Researcher: The target is a PUA domain-containing protein from Bacteria, and the sequence shown may be only one of its domains. Residues are numbered sequentially along each chain.

Target: LKTKGSMMIDTGAVAALHLGKSLLSVGVTGIEGDFHKGDAICILNTDKHEIARGLTNYAASDAKKIMGHKSSAFENILGYGGCAEMIHRDDLVLHAGKKS

Starting antibody, heavy and light variable domains: VH: QVQLQESGPGLVKPSQTLSLTCTVSAYTMEDLDRWNWIRQHPGKGLEWIGYIIFGELTFYNPSLKSRVTISRDTSKNQFSLKLSSVTAADTAVYYCARDNLTSPDESWGQGTTLTVSS VL: DIQMTQSPSSLSASVGDRVTITCRASQNVTGNFAWYQQKPGKVPKPLIYSISFLQSGVPSRFSGSGSGTDFTLTISSLQPEDVATYFCHQNTQLPSTFGAGTKLELK

Here is the predicted structure of the unmutated complex.
Amino acid sequence: LKTKGSMMIDTGAVAALHLGKSLLSVGVTGIEGDFHKGDAICILNTDKHEIARGLTNYAASDAKKIMGHKSSAFENILGYGGCAEMIHRDDLVLHAGKKS
Amino acid sequence: QVQLQESGPGLVKPSQTLSLTCTVSAYTMEDLDRWNWIRQHPGKGLEWIGYIIFGELTFYNPSLKSRVTISRDTSKNQFSLKLSSVTAADTAVYYCARDNLTSPDESWGQGTTLTVSS
Amino acid sequence: DIQMTQSPSSLSASVGDRVTITCRASQNVTGNFAWYQQKPGKVPKPLIYSISFLQSGVPSRFSGSGSGTDFTLTISSLQPEDVATYFCHQNTQLPSTFGAGTKLELK
């Protein structure tokens, strides 16, 4: 499956994904690529290693606006109400063997 | 409405372990809450010590990592800080604080002064 | 680690003045950025979250702005009760870090 971009996430978000949690925008620290809602995205740890892939709930332009923000602020930032999760846990696949 | 209150000894001798407890009232701890410890040295700014989230997952300031343990007791609605091998440099006001991954709500305790003195 | 540099370190202003405090981060910071107010002898109080949103109960004379590495706290018309030290804070990268503070006094 070809990805359309990437999201870098903080160490807390990495740990949360390994616990089976959704990716929240508050933990997103960088965005690359031009992608649309529903596109496949690489998820990178702080060392820029790919640890997961998932389907984004937000296009690149909106994701850039909300990264680091809490979902309570999204409507004020975007002008519309959307999903609380950047990538829902059900749409997220972790790469094997990344646990140490 | 959430209320946090630090408790601990006030005075600790060098090389001992500091142990502080934060009691949470008027609020039941939730999964998306981060339970933080922050300290403020005399006449200086604020230093984040660490937090606990998701019941048991901890993150610590690398500057303190080998000396710090944060734990949670859900049955008592409390979380705790242990800082080992204290020196005079650990003298500060210690705060506990709650924030949340999705909500802007943030609450701080009133702080407790710890003095490290022989 | 992301260093947060505040300026000025202190300032004096008169009631009614427009006050501006800046915070510069050593690396880009996301919306995970906040301002705190600490009155003398009191605990730090959350003032602004997510760069520009006021915490509950904060007067509208306070505002926050900025992006990337440069952030500003503004008080449009200083009041006597605004005497405090103001701290910026980033939680984009652990360890989260605070600026050294800006002490605001009345002339």

Everything said here about structure or binding is computed, read from a model's confidence in the interface, and none of it has been measured. First mutant: heavy tyrosine 51 to phenylalanine with light asparagine 32 to valine. Is its predicted binding stronger or weaker?

Modeller: Weaker, and by a large margin in the prediction, so the starting design stays the baseline. Light Asn32, in the first light-chain loop, uses its side chain to hydrogen-bond the backbone of target Val26. Val32 loses that bond, though it keeps its backbone bond and its packing with target Gly68. The likely reason is that valine's nonpolar side chain cannot hydrogen-bond. Heavy Tyr51, in the second heavy-chain loop, only grazes target Gly12, and Phe51 has no steady contact.

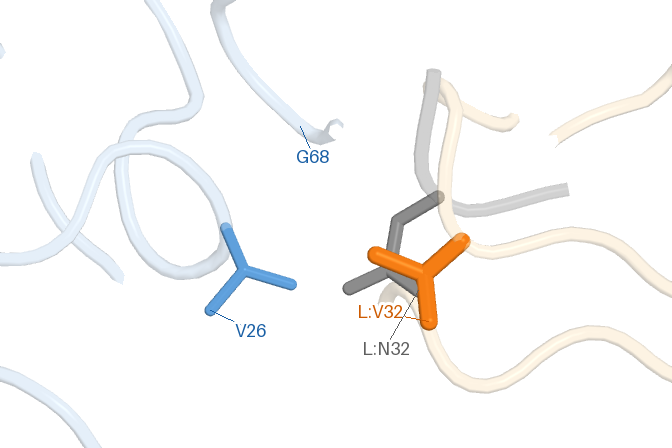
Light asparagine 32 to valine, near target Val26 and Gly68, with the old side chain in gray, the new one in orange and the target in blue. Throughout, dashed lines are the polar contacts of just the one model drawn; only those that persist from model to model count as bonds in the text.

Researcher: Next, light threonine 92 to aspartate and light leucine 94 to phenylalanine, both in the third light-chain loop. True or false: this mutant is predicted to bind less tightly than the baseline?

Modeller: True, it is predicted to bind less tightly, and the baseline is unchanged. Thr92 lies at the edge of target Asp10 and Thr29, and Asp92 stays there, also brushing Gly68. One plausible cost is a negative charge placed near the target's own Asp10. Residue 94 has only a marginal contact with target Thr11, before and after. Nearby, light Asn32 loses its bond to Val26, and light Gly31 its backbone bond to Met67.

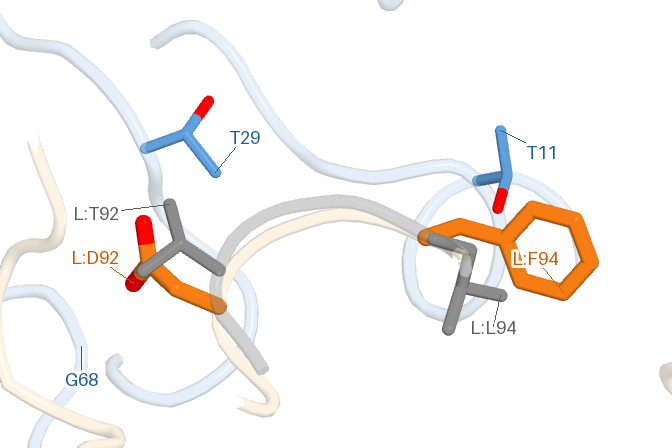
Light threonine 92 to aspartate and leucine 94 to phenylalanine, with target Thr11, Thr29 and Gly68.

Researcher: Light glycine 31 to asparagine, with light isoleucine 51 to aspartate. Does that compromise predicted binding?

Modeller: Yes, severely in the prediction, and the baseline stands. Gly31, in the first light-chain loop, pairs backbone to backbone with target Met67. Asn31 reaches the Met67 backbone with its side chain instead, and adds contacts with target Gly68 and His69. Yet neighbouring Thr30 lets go of Thr29 and Met67, and Asn32 loses its bond to Val26. Perhaps the bulkier residue disturbs the loop. Residue 51, in the second light-chain loop, goes from a faint touch on His69 to nothing steady.

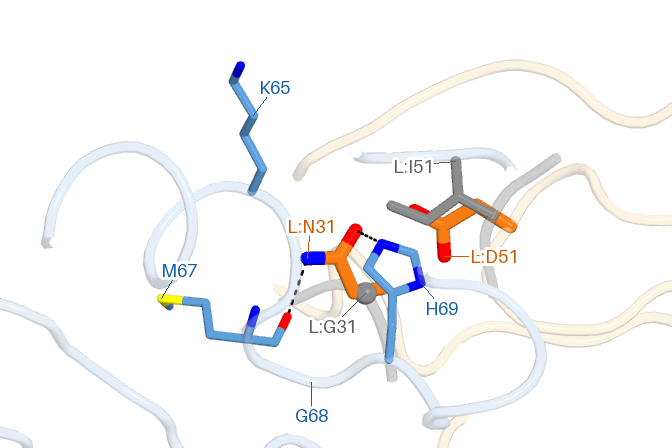
Light glycine 31 to asparagine and isoleucine 51 to aspartate, with target Lys65, Met67, Gly68 and His69.

Researcher: Now the second heavy-chain loop: heavy phenylalanine 54 to glutamine and heavy phenylalanine 59 to aspartate. Does this mutant improve predicted binding?

Modeller: No, the prediction is weaker binding, so the baseline is kept. Phe54 covers target Ala16, Leu19 and the Lys21 side chain, while Gln54 keeps only Leu19. Phe59 packs against target Thr11, Gly12 and Ala15, while Asp59 has just a hydrogen bond to Thr11. The probable explanation is that two polar side chains replace greasy ones on a largely nonpolar patch. The two mutations come together, so their costs can't be separated.

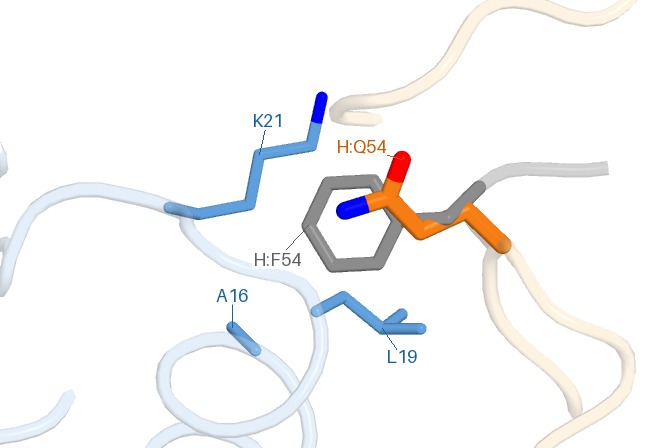
Heavy phenylalanine 54 to glutamine, beside target Ala16, Leu19 and Lys21.

Researcher: Light glycine 31 to asparagine again, this time with light threonine 92 to glutamine. Stronger or weaker, by the model?

Modeller: Weaker, by the model's estimate, and the baseline holds. Asn31 again gains contacts with target Met67, Gly68 and His69, but now Asn32 loses both its backbone bond and its packing with Gly68. Gln92 keeps a slight touch on Asp10 and drops Thr29. As before, the larger side chain at 31 may upset its neighbours, though the mutation at 92 could contribute.

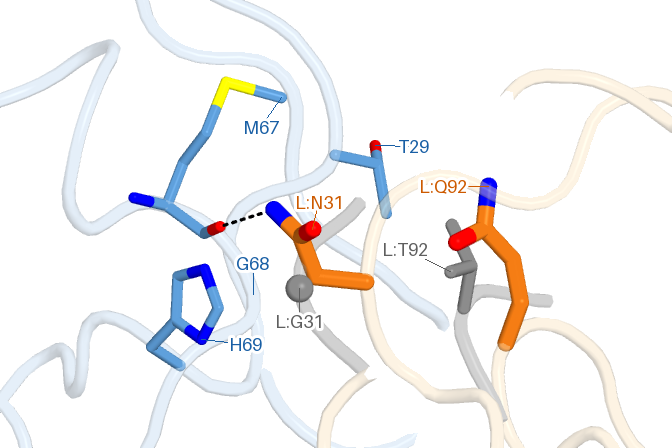
Light glycine 31 to asparagine and threonine 92 to glutamine, with target Thr29, Met67, Gly68 and His69.

Researcher: Light glycine 31 to aspartate with light asparagine 32 to proline. True or false: the model expects looser binding than the baseline?

Modeller: True, and much looser is what it expects, leaving the baseline as it was. The model is not confident where either new residue sits, so there are no new contacts to read. What is at stake is clear: the backbone bonds of Gly31 to Met67 and Asn32 to Gly68, plus the Asn32 side-chain bond to Val26. Proline has no backbone N–H to offer and no polar side chain, which may be part of the trouble.

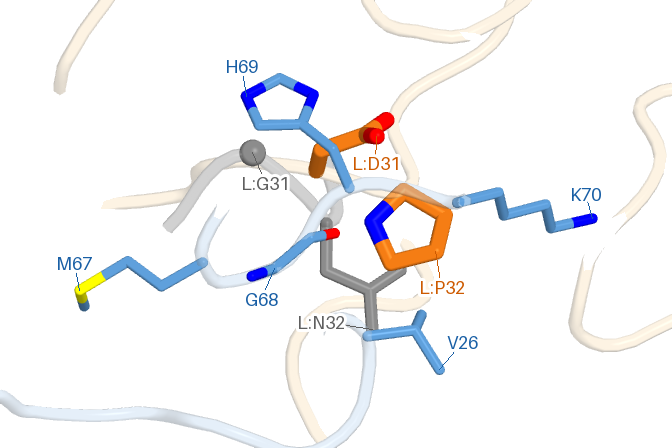
Light glycine 31 to aspartate and asparagine 32 to proline, with target Val26, Met67, Gly68, His69 and Lys70.

Researcher: Heavy phenylalanine 54 to tyrosine, with heavy threonine 102 to valine in the third heavy-chain loop. Does it compromise predicted binding?

Modeller: No, it's a predicted improvement, and this mutant becomes the baseline. Tyr54 keeps the whole Phe54 footprint on target Ala16, Leu19 and Lys21. Residue 102 holds target Ser72 through its own backbone, and Val102 keeps both of those bonds. Heavy Leu57 also gains packing on Leu19. With the direct contacts this similar, they don't show which mutation helps.

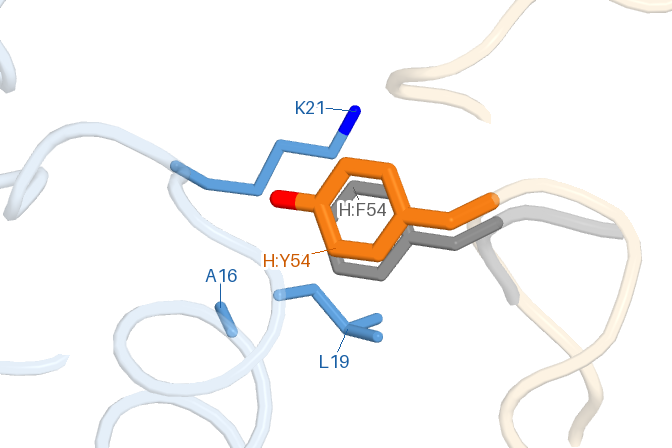
Heavy phenylalanine 54 to tyrosine, over target Ala16, Leu19 and Lys21.

Researcher: On that new baseline, light threonine 30 to valine and light leucine 94 to threonine. Does predicted binding improve?

Modeller: Yes, the model favors it, and the baseline moves to this mutant. Val30 gives up Thr29 but keeps its packing on target Met67, a sensible match of one nonpolar side chain with another. Nearby, the Asn32 side chain adds a bond to the backbone of Gly68, and Thr92 now packs on Thr29. Thr94 merely skims Thr11, so contacts give it little obvious role, but the pair is only tested together.

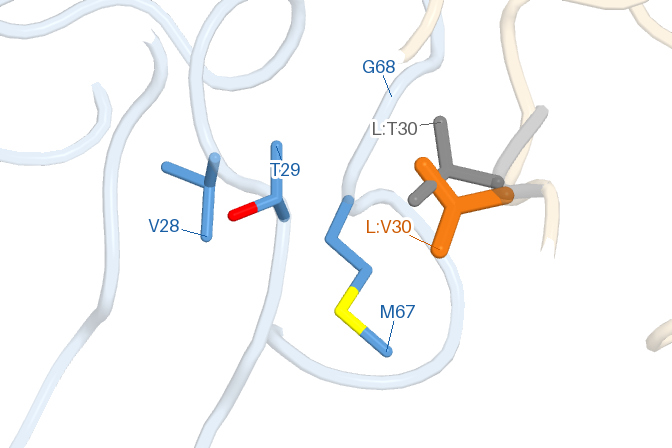
Light threonine 30 to valine, with target Val28, Thr29, Met67 and Gly68.

Researcher: Heavy tyrosine 54 to isoleucine, and light valine 30 back to threonine. Stronger or weaker in the prediction?

Modeller: Weaker, with a large predicted drop, so the baseline is retained. Ile54 loses Ala16 and hardly reaches Leu19 and Lys21, probably because it is smaller than tyrosine and has no aromatic ring. Thr30 regains Thr29 and keeps Met67, but the Asn32 side-chain bond to Gly68 goes. Heavy Val102 also loses one of its two bonds to Ser72.

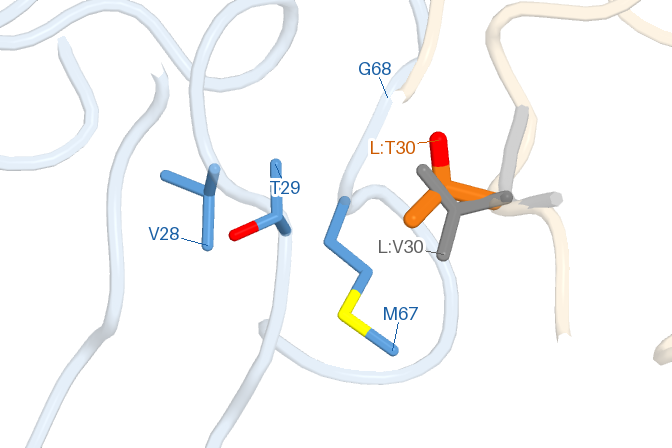
Light valine 30 to threonine, with target Val28, Thr29, Met67 and Gly68.

Researcher: The same light valine 30 to threonine, now with heavy tyrosine 54 to phenylalanine. True or false: predicted binding is less tight than the baseline's?

Modeller: True, it is predicted to be less tight, and the baseline remains. Phe54 covers the same Ala16, Leu19 and Lys21 as Tyr54. The visible loss is on the light chain, where Thr30 touches both Thr29 and Met67 but Asn32 again drops its side-chain bond to Gly68. That hints that valine suits position 30 better, without proving it.

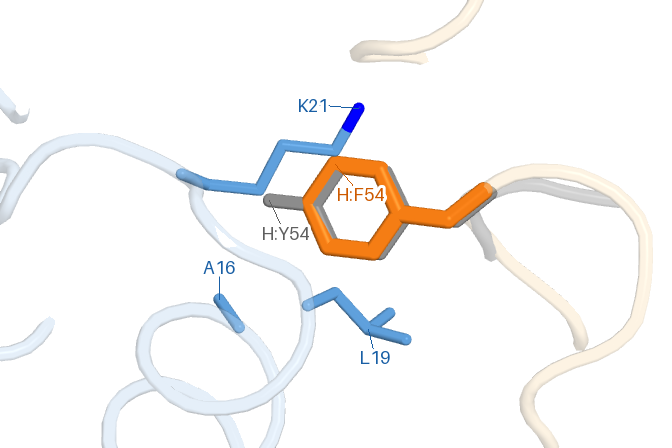
Heavy tyrosine 54 to phenylalanine, with target Ala16, Leu19 and Lys21.

Researcher: Heavy phenylalanine 59 to histidine, with heavy proline 104 to tyrosine in the third heavy-chain loop. Does this compromise predicted binding?

Modeller: Yes, heavily according to the model, and the baseline is untouched. Tyr104 actually gains, packing on target Lys70 and bonding to its backbone, where Pro104 has only slight contacts. But His59 loses the packing Phe59 has on Gly12 and Ala15, perhaps because histidine is more polar. Heavy Leu101 also leaves Val26, and light Gly31 loses its bond to Met67. New contacts at one spot don't make up for the rest.

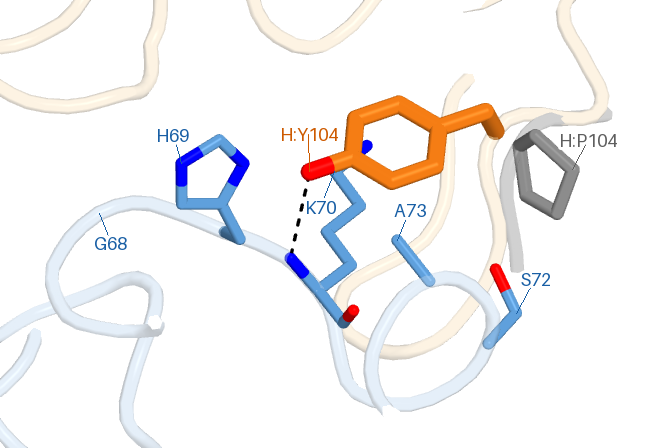
Heavy proline 104 to tyrosine, near target Gly68, His69, Lys70, Ser72 and Ala73.

Researcher: Heavy leucine 57 to tryptophan and heavy phenylalanine 59 to leucine. Does this mutant improve predicted binding?

Modeller: Yes, binding is predicted to be stronger, and this becomes the baseline. Leu57 packs on target Ala15 and Leu19, whereas Trp57 spreads over Thr11, Gly12 and Ala15. Leu59 moves from Phe59's place on Gly12 and Ala15 to Thr11. The large aromatic at 57 appears to take over ground that Phe59 covered, so the two are best read as a pair.

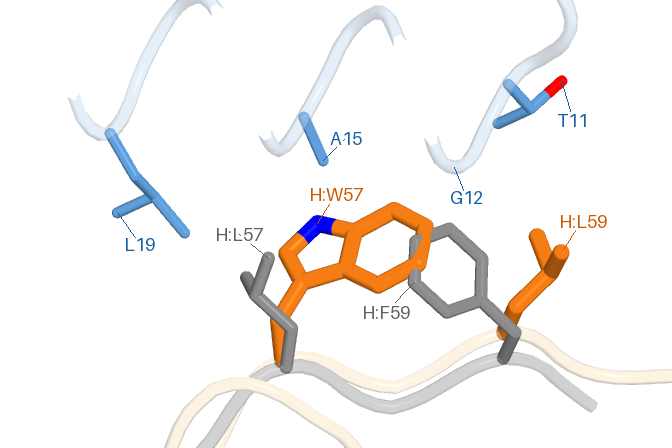
Heavy leucine 57 to tryptophan and phenylalanine 59 to leucine, with target Thr11, Gly12, Ala15 and Leu19.

Researcher: Heavy arginine 34 to tyrosine, in the first heavy-chain loop, with light valine 30 to glycine. Stronger or weaker, as modelled?

Modeller: Weaker, and far so as modelled; the baseline is kept. Arg34 sits near target Lys70, positive beside positive, so removing its charge might look attractive. Val30 packs on Met67, and glycine has no side chain to do that. Neither new residue is placed with confidence, so the contacts can't divide the blame.

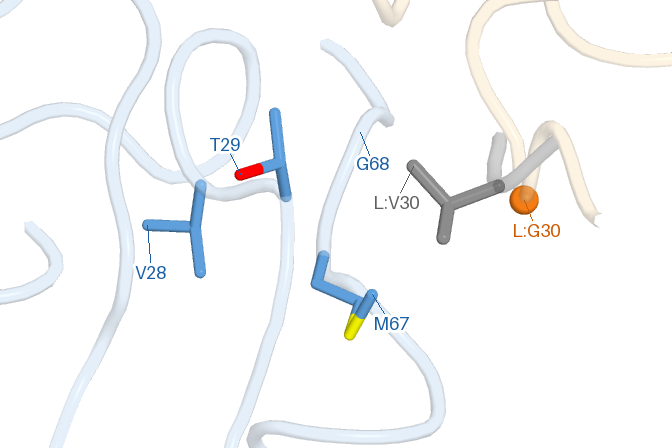
Light valine 30 to glycine, with target Val28, Thr29, Met67 and Gly68.

Researcher: Heavy tyrosine 54 to phenylalanine and heavy tryptophan 57 to leucine. True or false: the model predicts looser binding than the baseline?

Modeller: False; predicted binding is roughly equal, and the baseline is not replaced. Phe54 keeps Ala16, Leu19 and Lys21. Leu57 trades Thr11 and Gly12 for Leu19 while holding Ala15. Both versions cover the patch with nonpolar surface, which may be why they come out level.

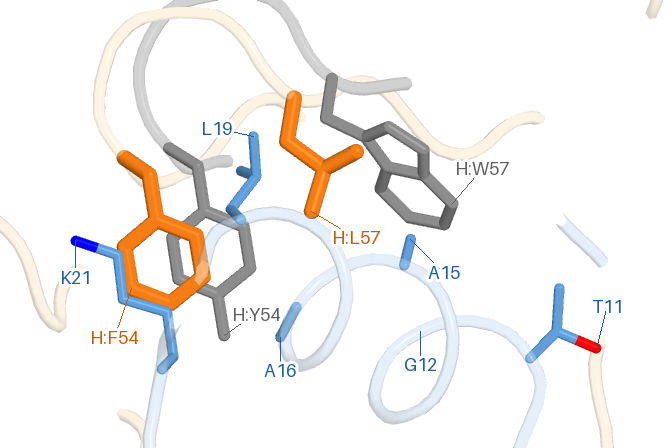
Heavy tyrosine 54 to phenylalanine and tryptophan 57 to leucine, with target Thr11, Gly12, Ala15, Ala16, Leu19 and Lys21.

Researcher: Heavy asparagine 100 to glycine, in the third heavy-chain loop, and light serine 50 to tyrosine, in the second light-chain loop. Does it compromise predicted binding?

Modeller: Yes, by a wide predicted margin, and the baseline stays. Gly100 keeps the backbone bond to target Lys70. Tyr50 gains packing on Gly68, His69 and Lys70 and a bond to the Lys70 backbone, where Ser50 only packs on His69. Heavy Asp99 even forms a salt bridge with Lys70. Against that, heavy Asp31 loses its salt bridge with Lys21, and backbone bonds to Ser72 and Met67 disappear. The bulky tyrosine may shift the chains, but glycine at 100 could matter too.

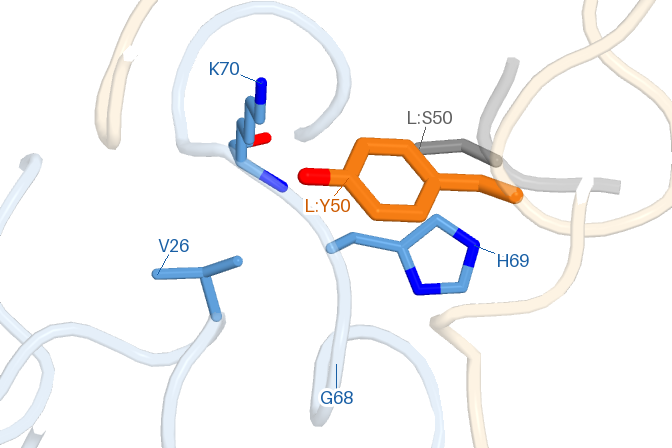
Light serine 50 to tyrosine, with target Val26, Gly68, His69 and Lys70.

Researcher: Which design is best overall, then?

Modeller: The mutant with heavy Trp57 and Leu59, which also carries heavy Tyr54 and Val102 and light Val30 and Thr94. It is predicted to bind far better than the starting design.

Final design: VH: QVQLQESGPGLVKPSQTLSLTCTVSAYTMEDLDRWNWIRQHPGKGLEWIGYIIYGEWTLYNPSLKSRVTISRDTSKNQFSLKLSSVTAADTAVYYCARDNLVSPDESWGQGTTLTVSS VL: DIQMTQSPSSLSASVGDRVTITCRASQNVVGNFAWYQQKPGKVPKPLIYSISFLQSGVPSRFSGSGSGTDFTLTISSLQPEDVATYFCHQNTQTPSTFGAGTKLELK

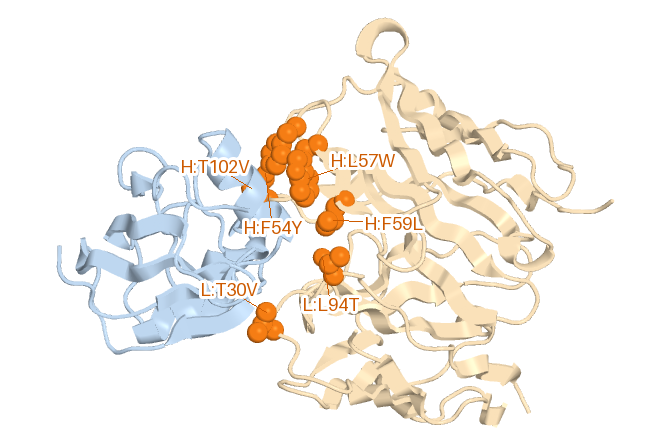
The whole final complex, with the target in pale blue, the antibody in pale orange and the side chains that differ from the start as orange spheres.

Researcher: What does this target want from a binder?

Modeller: The predictions favor a broad nonpolar cover from the second heavy-chain loop. Position 54 wants an aromatic: tyrosine and phenylalanine look close to interchangeable, while the mutants with glutamine or isoleucine fare worse. Position 57 accepts leucine or tryptophan. Position 59 suits phenylalanine or, beside Trp57, leucine; the mutants with aspartate or histidine there do poorly, though always alongside another mutation.

On the light chain, keep Gly31 and Asn32. Every mutant that changes either one is predicted to be weaker, even when it gains contacts. Position 30 seems to prefer valine, facing Met67, over threonine or glycine. At 92, threonine is the safer choice over aspartate or glutamine, and at 50 a small serine over tyrosine, with the same doubt about paired mutations.

The third heavy-chain loop holds Lys70 and Ser72 largely through its backbone, so its shape probably matters more than the side chain at 102. Heavy Asp31, paired with Lys21, and light Phe53, packed on Ala73, Asn76 and Ile77, are never varied; keeping them is prudent, not proven. Above all, avoid polar swaps on the nonpolar patch, and don't trade an established network for one attractive new contact.